The target was a bacterial PilZ domain-containing protein.

Target sequence: MENRRFQRMKINQMSVDISDGNGFFSGEITDVSRFGLKLDSIPLKLDDRAKHLSIVVSGRGKNFKMKARPRWTQKQTYSKNLGVEILNAPFGWTEFVMDFEPKKKDVWGTIAL

Starting antibody Fv (each chain numbered sequentially, with H: marking heavy, L: light and no prefix the target): VH: QVQLQESGPGLVKPSETLSLTCTVSGFELDLYDWHWVRQAPGKGLEWLGVIDFLGNAKYNTPFTSRLTISVDTSKNQFSLKLSSVTAADTAVYYCARSYQDAFDHWGQGTLVTVSS VL: EIVLTQSPDFQSVTPKEKVTITCRASQSIRIFLHWYQQKPDQSPKLLIKHASELFSGIPSRFSGSGSGTDFTLTINSLEAEDAATYYCQQSYGYPYTFGQGTKLEIK

Structure prediction before any mutation:
Amino acid sequence: MENRRFQRMKINQMSVDISDGNGFFSGEITDVSRFGLKLDSIPLKLDDRAKHLSIVVSGRGKNFKMKARPRWTQKQTYSKNLGVEILNAPFGWTEFVMDFEPKKKDVWGTIAL
Amino acid sequence: QVQLQESGPGLVKPSETLSLTCTVSGFELDLYDWHWVRQAPGKGLEWLGVIDFLGNAKYNTPFTSRLTISVDTSKNQFSLKLSSVTAADTAVYYCARSYQDAFDHWGQGTLVTVSS
Amino acid sequence: EIVLTQSPDFQSVTPKEKVTITCRASQSIRIFLHWYQQKPDQSPKLLIKHASELFSGIPSRFSGSGSGTDFTLTINSLEAEDAATYYCQQSYGYPYTFGQGTKLEIK
């Protein structure tokens, strides 16, 4: 797995609804960054080779509609984990993610070394 | 084959509204964010604003009262209107696409002159 | 508003030499800084994104480094076609802002 350039923050109490263009699926989010999501408990039937996914991220009183691209999958017996790259998101997404980022130091610069 | 093309009048009178359209080919507008950037003759680049795929816009502070960016997804176009122009608004206007916040595609630019 | 200050404003450089251009942000912008090249009468062209990621199709003599407030664009062996104005741009937050530009000339 490649080292990520953007700070990832573990998150709970957020869910995702996904369309791959043919079906609709639900799952959970465990990591967020400015340009990425890690999705858990995704049904195996979801097309993880789709060119684009339509995603609604919900939780913590927020709702974010976005487009994403699958980047990697990790299959399990009855579900899969899915890493996606965010193609676009509402302007509130960046502000939401920044509330979880360290505010005092540039951790990503030292870690990305 | 991916192209952004600005269009609109090259000459605008003071106090009138500058109106430009960017026509996008090779991409659907709902996948990226779309920006306007301008450059006064002999000067640097100035970010004007952005529109997202939901039709929400953000504008640079000096332009919040005069600038409107809008999108027409049926024509694969987004537009700029800048009201109450003065000579200081004379510039080359670029449309641009951002991907992960970097401007990876630019139009060729169009010169707009504000002159009596 | 985040101010980006480039240095130098202008530089005349001999071909094949190493060129360094700096960009300083008025506050930490982490790695959310991008570099563009603009030749006369042309649109800007993306060179480097997120401080150090070389954009597709850009020659390897270009590189970027830095994080936080201090960033550097390096041209390791200057070519004649590299004569241009170079801009940094931050995307840490809105409004997006550009540096004032650095003009490179040959000789």
């Amino acid at each position: 797995m490649e080292n990520r350039r953007f700070q990832r923050m573990k998150i709970n109490q957020m869910s995702v609804d996904i369309s791959d263009g043919n079906g609709f699926f639900s799952g959970e989010i465990t990591d967020v960054s400015r340009f990425g999501l890690k999705l858990d408990s995704i049904p195996l039937k979801l097309d993880d080779r789709a060119k684009h996914l339509s995603i609604v991220v919900s939780g913590r009183g927020k709702n974010f509609k976005m487009k994403a691209r699958p980047r990697w999958t990790q299959k399990q017996t009855y579900s899969k984990n899915l890493g996606v790259e965010i193609l676009n998101a509402p302007f509130g997404w960046t502000e939401f993610v920044m509330d979880f980022e360290p505010k005092k130091k540039d951790v990503w610069g030292t870690i990305a070394l | 084959q991916v192209q952004l093309q600005e269009s609109g009048p090259g000459l605008v009178k003071p106090s009138e509204t500058l109106s430009l359209t960017c026509t996008v080919s090779g991409f659907e507008l709902d996948l990226y964010d779309w920006h306007w950037v301008r450059q006064a003759p002999g000067k640097g680049l100035e970010w004007l604003g952005v529109i997202d795929f939901l039709g929400n816009a953000k504008y640079n502070t000096p332009f919040t009262s005069r600038l409107t960016i809008s999108v027409d997804t049926s024509k694969n176009q987004f537009s700029l209107k800048l009201s109450s122009v003065t000579a200081a608004d004379t510039a080359v206007y670029y449309c641009a696409r951002s991907y992960q916040d970097a401007f990876d595609h630019w139009g060729q630019g169009t010169l707009v002159t504000v002159s009596s | 508003e985040i101010v980006l200050t480039q240095s130098p404003d202008f530089q005349s450089v001999t071909p094949k030499e190493k060129v360094t251009i700096t960009c300083r942000a008025s506050q930490s912008i982490r790695i959310f800084l991008h570099w563009y090249q603009q030749k006369p009468d042309q649109s800007p062209k993306l060179l480097i994104k997120h401080a150090s990621e070389l954009f597709s199709g850009i020659p390897s003599r270009f590189s970027g480094s830095g994080s936080g407030t201090d960033f550097t664009l390096t041209i390791n062996s200057l070519e004649a076609e590299d004569a241009a104005t170079y801009y940094c741009q931050q995307s840490y937050g809105y409004p997006y802002t550009f540096g004032q530009g650095t003009k490179l000339e040959i000789k």

All structures and binding outcomes were computed rather than measured.

## Candidate 1

H:Asp30His, L:Phe32Leu, L:Ser91Tyr and L:Tyr92Asp were made together. H:Asp30 had bonded to Lys67 and Asn88, L:Phe32 lay against Phe6 and Arg34, L:Ser91 grazed Arg34, and L:Tyr92 touched Met98. Predicted affinity fell far below that of the starting design, which remained the incumbent. No reliable pose emerged, though losing a salt bridge and two aromatic contacts may have been costly.

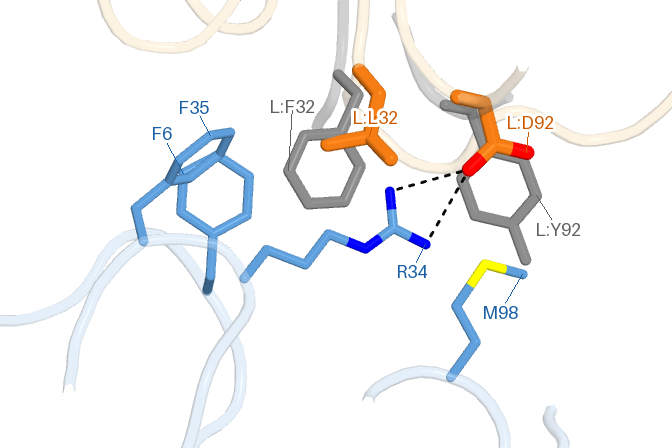
L:Phe32Leu and L:Tyr92Asp near Phe6, Arg34 and Met98, with old side chains gray, new ones orange and target residues blue. Only one of the repeated predictions is pictured each time, with dashes for its possible hydrogen bonds; the text goes by what most predictions agree on, which may be fewer bonds.

## Candidate 2

H:Asp52Tyr and H:Asp101Gly replaced residues resting on Phe91 and Phe35, respectively, while L:Gly93Leu changed one without steady contact. Binding was predicted to weaken greatly. The antibody could not be placed confidently; exchanging glycines may have altered the shapes of both CDR3 loops.

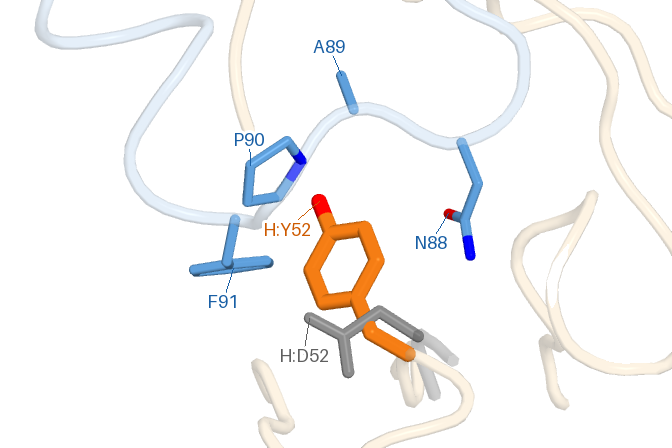
H:Asp52Tyr near Asn88, Pro90 and Phe91.

## Candidate 3

H:Lys58Val changed a residue lying against Phe91, and L:Ser91Thr one that grazed Arg34. Binding was expected to be better, and this candidate became the incumbent.

H:Val58 kept the Phe91 contact, L:Thr91 formed a backbone hydrogen bond to Arg34, and H:Gln100 gained a main-chain bond with Leu87, although the H:Asp30 salt bridge to Lys67 was among the contacts lost. Branched threonine may have steadied its loop, but neither substitution was tested alone.

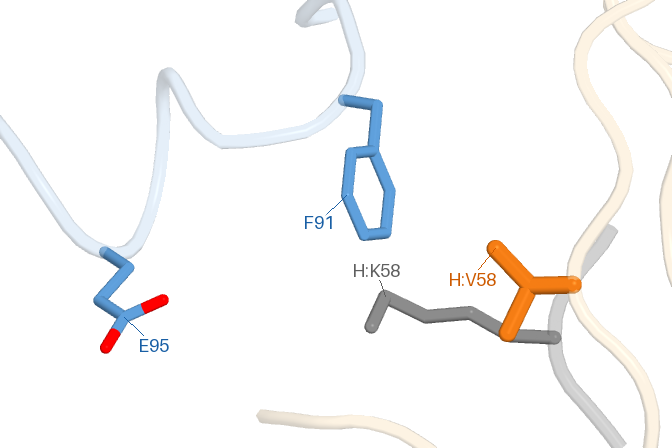
H:Lys58Val beside Phe91 and Glu95.

## Candidate 4

H:Asp101Tyr replaced a residue that now paired with Arg34 as well as touching Phe35. L:Tyr92Phe and L:Tyr94Met altered marginal contacts near Met98 and Phe91. The modelled interface was far worse than the incumbent's. Its geometry was uncertain, but neutral tyrosine could not have kept the salt bridge.

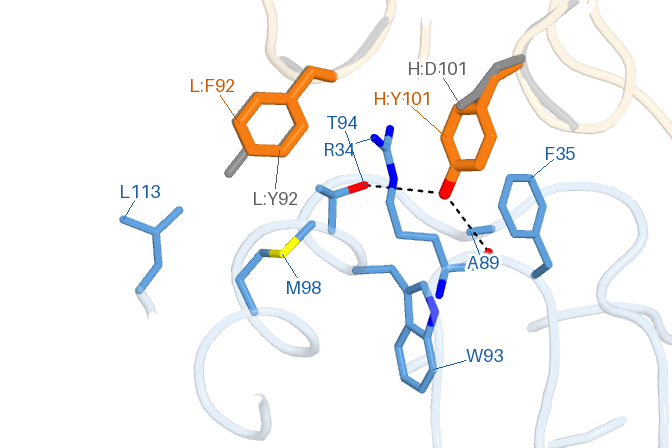
H:Asp101Tyr and L:Tyr92Phe near Arg34, Phe35 and Met98.

## Candidate 5

H:Gln100Val was paired with L:Arg30Ser. The glutamine had touched Phe35 and made side-chain or backbone hydrogen bonds from Glu85 through Asn88; the arginine had touched Met98 and paired with Glu101. The substitutions sharply reduced predicted affinity. No dependable pose resulted, perhaps because valine's side chain cannot hydrogen-bond and serine lacks a charge.

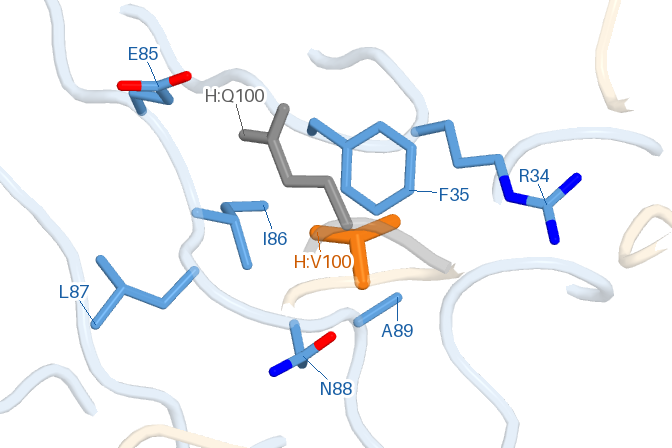
H:Gln100Val, laid onto the incumbent's pose, near Phe35, Glu85 and Leu87.

## Candidate 6

H:Asp33Ser and H:Gln100Arg changed neighbors of Asn88 and Glu85. L:Phe32Asp replaced a ring against Phe6, Arg34 and Met98, and L:Tyr92Trp enlarged one skimming Met98. Computed affinity dropped steeply. The new contacts were unresolved, but a carboxylate was probably ill suited to Phe6 and Met98.

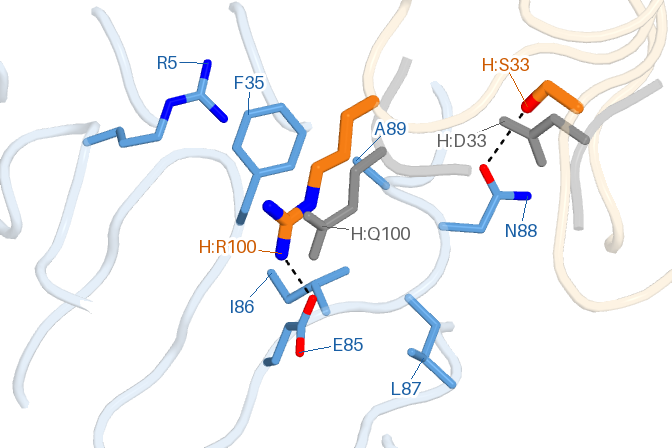
H:Gln100Arg and H:Asp33Ser near Phe35, Glu85 and Asn88.

## Candidate 7

H:Val58Gly removed a side chain from Phe91, H:Asp101Asn neutralized the partner of Arg34, and L:Tyr92Val shortened a marginal contact. Binding was predicted to become much weaker, with no trustworthy pose. Asparagine is about the size of aspartate, so lost charge was one plausible cause.

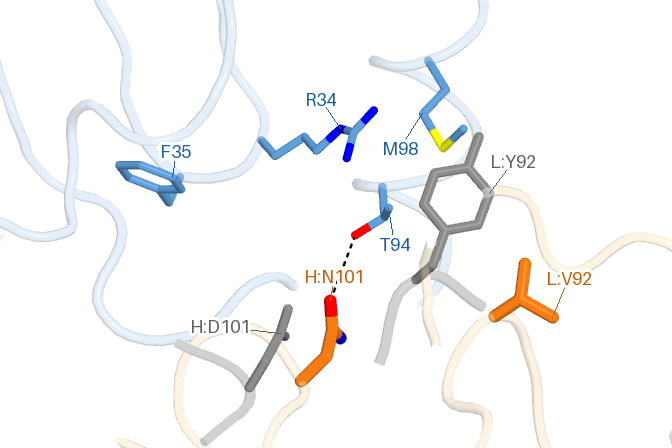
H:Asp101Asn and L:Tyr92Val near Arg34, Phe35 and Met98.

## Candidate 8

H:Asp101Asn recurred beside Arg34, now with H:Tyr32Ala, H:Leu54Met and L:His50Ala, at residues that had brushed Asn88, touched Lys65 and touched Phe6, respectively. Binding was expected to be far poorer. The binding mode was unclear, though removing two rings may have compounded the loss of charge.

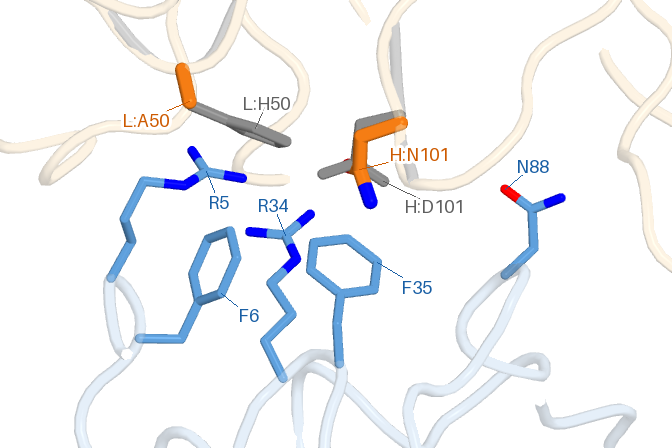
H:Asp101Asn and L:His50Ala, laid onto the incumbent's pose, near Phe6, Arg34 and Phe35.

## Candidate 9

H:Gln100Tyr replaced the amide bonded to Glu85, and L:His50Ile the ring against Phe6. The computed interface was much worse and had no settled geometry. Tyrosine may have been too bulky and rigid to reproduce glutamine's hydrogen bonds.

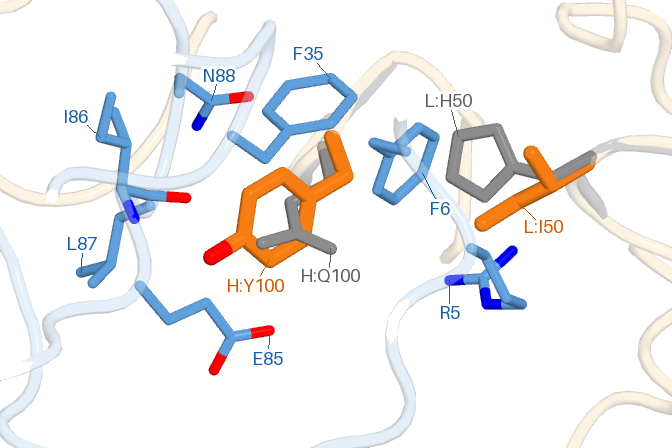
H:Gln100Tyr and L:His50Ile, laid onto the incumbent's pose, near Phe6, Phe35 and Glu85.

## Candidate 10

L:Phe32Val shrank the ring against Phe6, Arg34 and Met98, and L:Thr91Gln changed a backbone partner of Arg34. H:Asp30Asn and L:Tyr94Arg altered faint contacts with Lys67 and Phe91. The set greatly reduced predicted affinity. No pose was secure, but valine probably covered less surface than phenylalanine had.

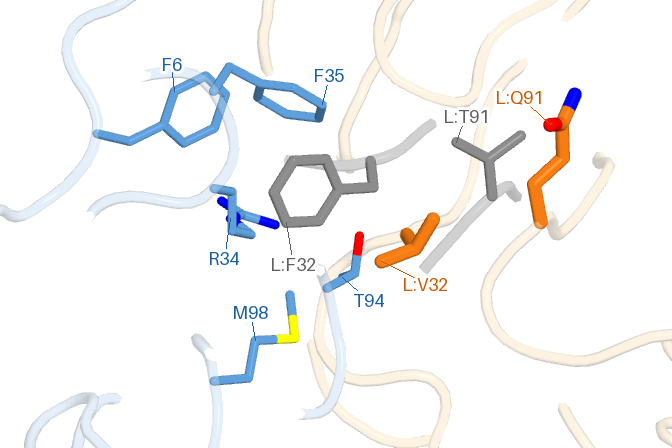
L:Phe32Val and L:Thr91Gln near Phe6, Arg34 and Met98.

## Candidate 11

H:Phe53Gln, H:Gln100Lys and L:Thr91Gln changed partners of Lys67, Glu85 and Arg34, respectively. Predicted affinity was greatly diminished, and the contacts could not be assigned. Although lysine complements Glu85 in charge, it may have been a poor replacement for an amide that both donates and accepts hydrogen bonds.

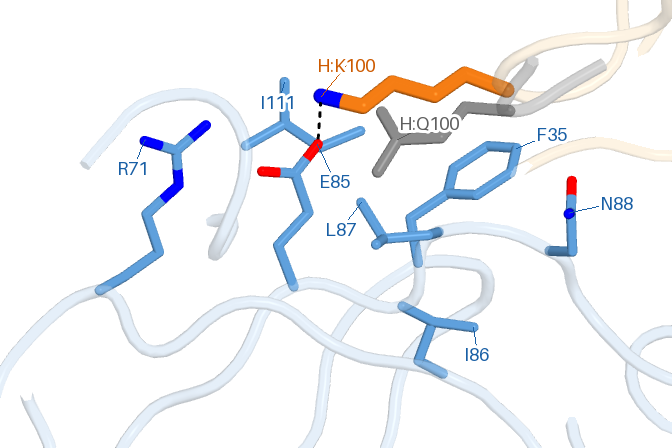
H:Gln100Lys near Phe35, Arg71 and Glu85.

## Candidate 12

H:Phe53Tyr added a hydroxyl to the ring against Lys67, and L:Glu53Asp shortened the acid paired with Arg5. Binding was predicted to weaken. The pose was doubtful, but aspartate may have reached Arg5 less easily.

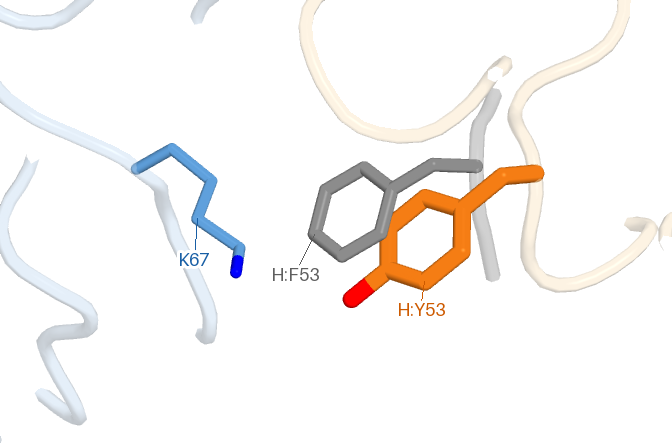
H:Phe53Tyr beside Lys67.

## Candidate 13

H:Asp33Asn neutralized a residue against Asn88, H:Val58Lys restored the original side chain at Phe91, and L:Phe32Tyr modified the ring against Phe6, Arg34 and Met98. Binding was expected to be better, and all three passed into the new incumbent.

Each position kept those contacts, and H:Asn33 added a hydrogen bond to the Ala89 backbone. Asparagine offers a donor that aspartate lacks, which may have helped. Contacts also shifted elsewhere, with H:Tyr32 replacing H:Tyr99 as a partner of Arg69, so no single substitution could be credited.

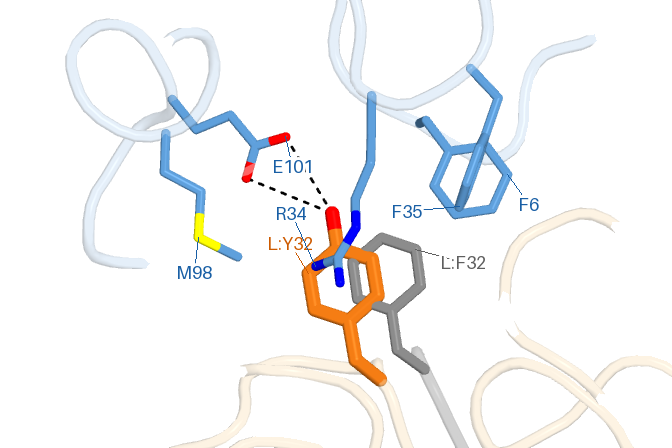
L:Phe32Tyr near Phe6, Arg34 and Met98.

## Candidate 14

H:Leu54Glu changed a residue lying against Lys65. It came with H:Ser98Ala, L:Phe55His and L:Tyr96Trp, at positions lacking steady target contact. The substitutions enhanced predicted affinity, and all four were carried forward.

H:Glu54 formed a salt bridge with Lys65, and H:Asp30 regained its bridge to Lys67 as H:Phe53 left that residue. Matching two lysines with two acids was a plausible source of the gain. The other three new residues still made no steady contact, though they may have acted indirectly.

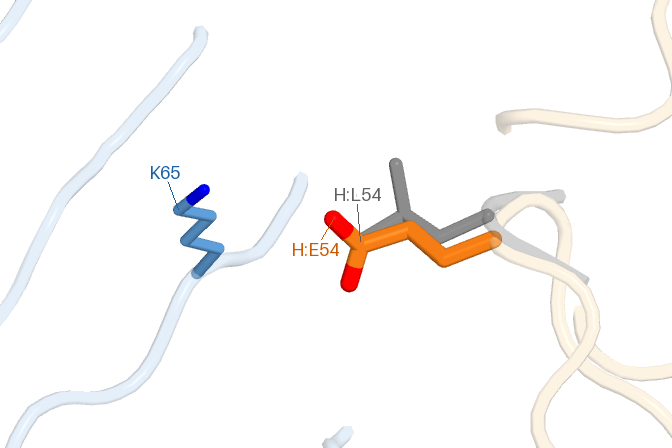
H:Leu54Glu beside Lys65.

## Candidate 15

H:Asp101Met replaced the acid at Arg34 and Phe35, and L:Tyr32Phe removed the hydroxyl from the ring against Phe6 and Arg34. The modelled interface was far worse than the incumbent's.

Methionine touched both Arg34 and Phe35 but made no salt bridge, while L:Phe32 kept its contacts and added Phe35. Since packing largely survived, the missing charge was the likelier cause.

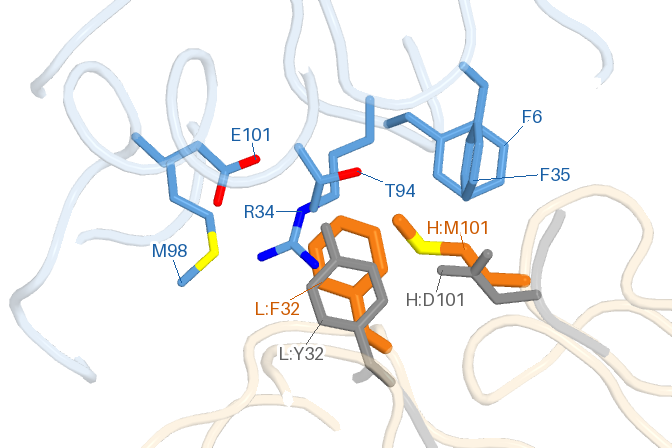
L:Tyr32Phe and H:Asp101Met near Phe6, Arg34 and Phe35.

## Candidate 16

H:Asn33Ala and H:Tyr99Glu replaced hydrogen-bond partners of Ala89 and Glu85. H:Ala57Ser changed a residue grazing Phe91, and L:Tyr32Phe recurred beside Phe6 and Arg34. Together they reduced predicted affinity.

H:Ala33 lost steady contact, H:Glu99 left Glu85 to pair with Arg69, and the H:Glu54 bridge to Lys65 disappeared. The new contacts apparently did not repay these losses. This milder decline also suggested that L:Tyr32Phe alone did not explain the previous result.

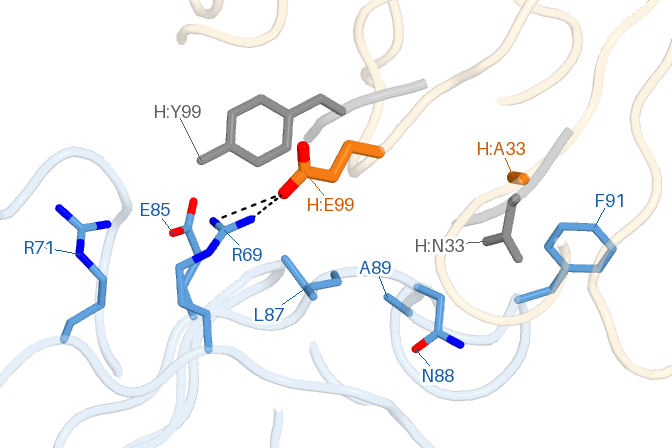
H:Tyr99Glu and H:Asn33Ala near Arg69, Glu85 and Ala89.

## Candidate 17

H:Asn33Trp enlarged the residue at Asn88 and Ala89, and H:Tyr99Leu replaced the ring bonded to Glu85. Predicted affinity fell far below the incumbent's.

Tryptophan hydrogen-bonded to both Asn88 and Ala89, but leucine only skimmed Glu85 and Leu87, and H:Asp30 lost its backbone bond to Asn88. Losing a bond to Glu85 probably contributed, and tryptophan's bulk may have displaced its loop.

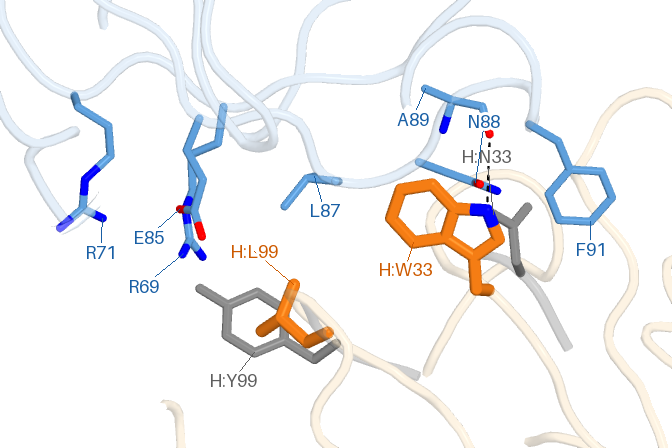
H:Asn33Trp and H:Tyr99Leu near Glu85, Asn88 and Ala89.

## The resulting design

Candidate 14 was the best overall, predicted to bind far better than the start, with moderate confidence in its modelled interface. It carried H:Asp33Asn, H:Leu54Glu, H:Ser98Ala, L:Phe32Tyr, L:Phe55His, L:Ser91Thr and L:Tyr96Trp.

Final sequence: VH: QVQLQESGPGLVKPSETLSLTCTVSGFELDLYNWHWVRQAPGKGLEWLGVIDFEGNAKYNTPFTSRLTISVDTSKNQFSLKLSSVTAADTAVYYCARAYQDAFDHWGQGTLVTVSS VL: EIVLTQSPDFQSVTPKEKVTITCRASQSIRIYLHWYQQKPDQSPKLLIKHASELHSGIPSRFSGSGSGTDFTLTINSLEAEDAATYYCQQTYGYPWTFGQGTKLEIK

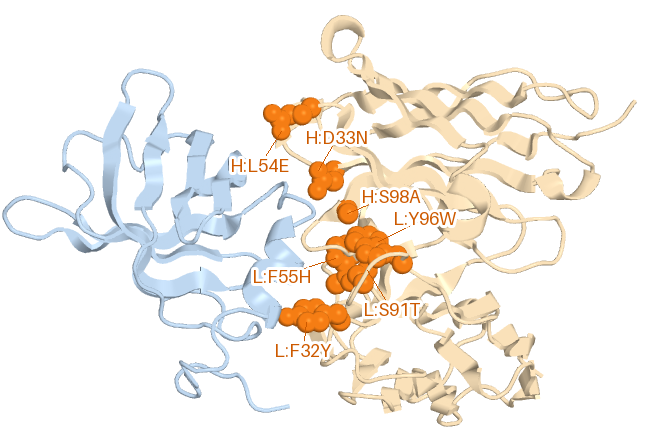
The final complex, with the target pale blue, the binder pale orange and side chains that differ from the start as orange spheres.

The predictions favored a polar CDR-H3, with tyrosine at H:99 and glutamine at H:100 bonding to Glu85, and aspartate at H:101 pairing with Arg34 beside Phe35. Around it they favored acids at H:30, H:54 and L:53, facing Lys67, Lys65 and Arg5, and small polar residues, H:Asn33 and L:Thr91, for Ala89 and Arg34. Rings at L:32 and L:50 covered Phe6, while those at L:92 and L:94 met Met98 and Phe91.

Because substitutions always came in groups, each preference remained an inference. The predictions argued most consistently against replacing H:Gln100 or H:Asp101, giving up the H:Tyr99 bond to Glu85, or putting a nonaromatic side chain at L:32.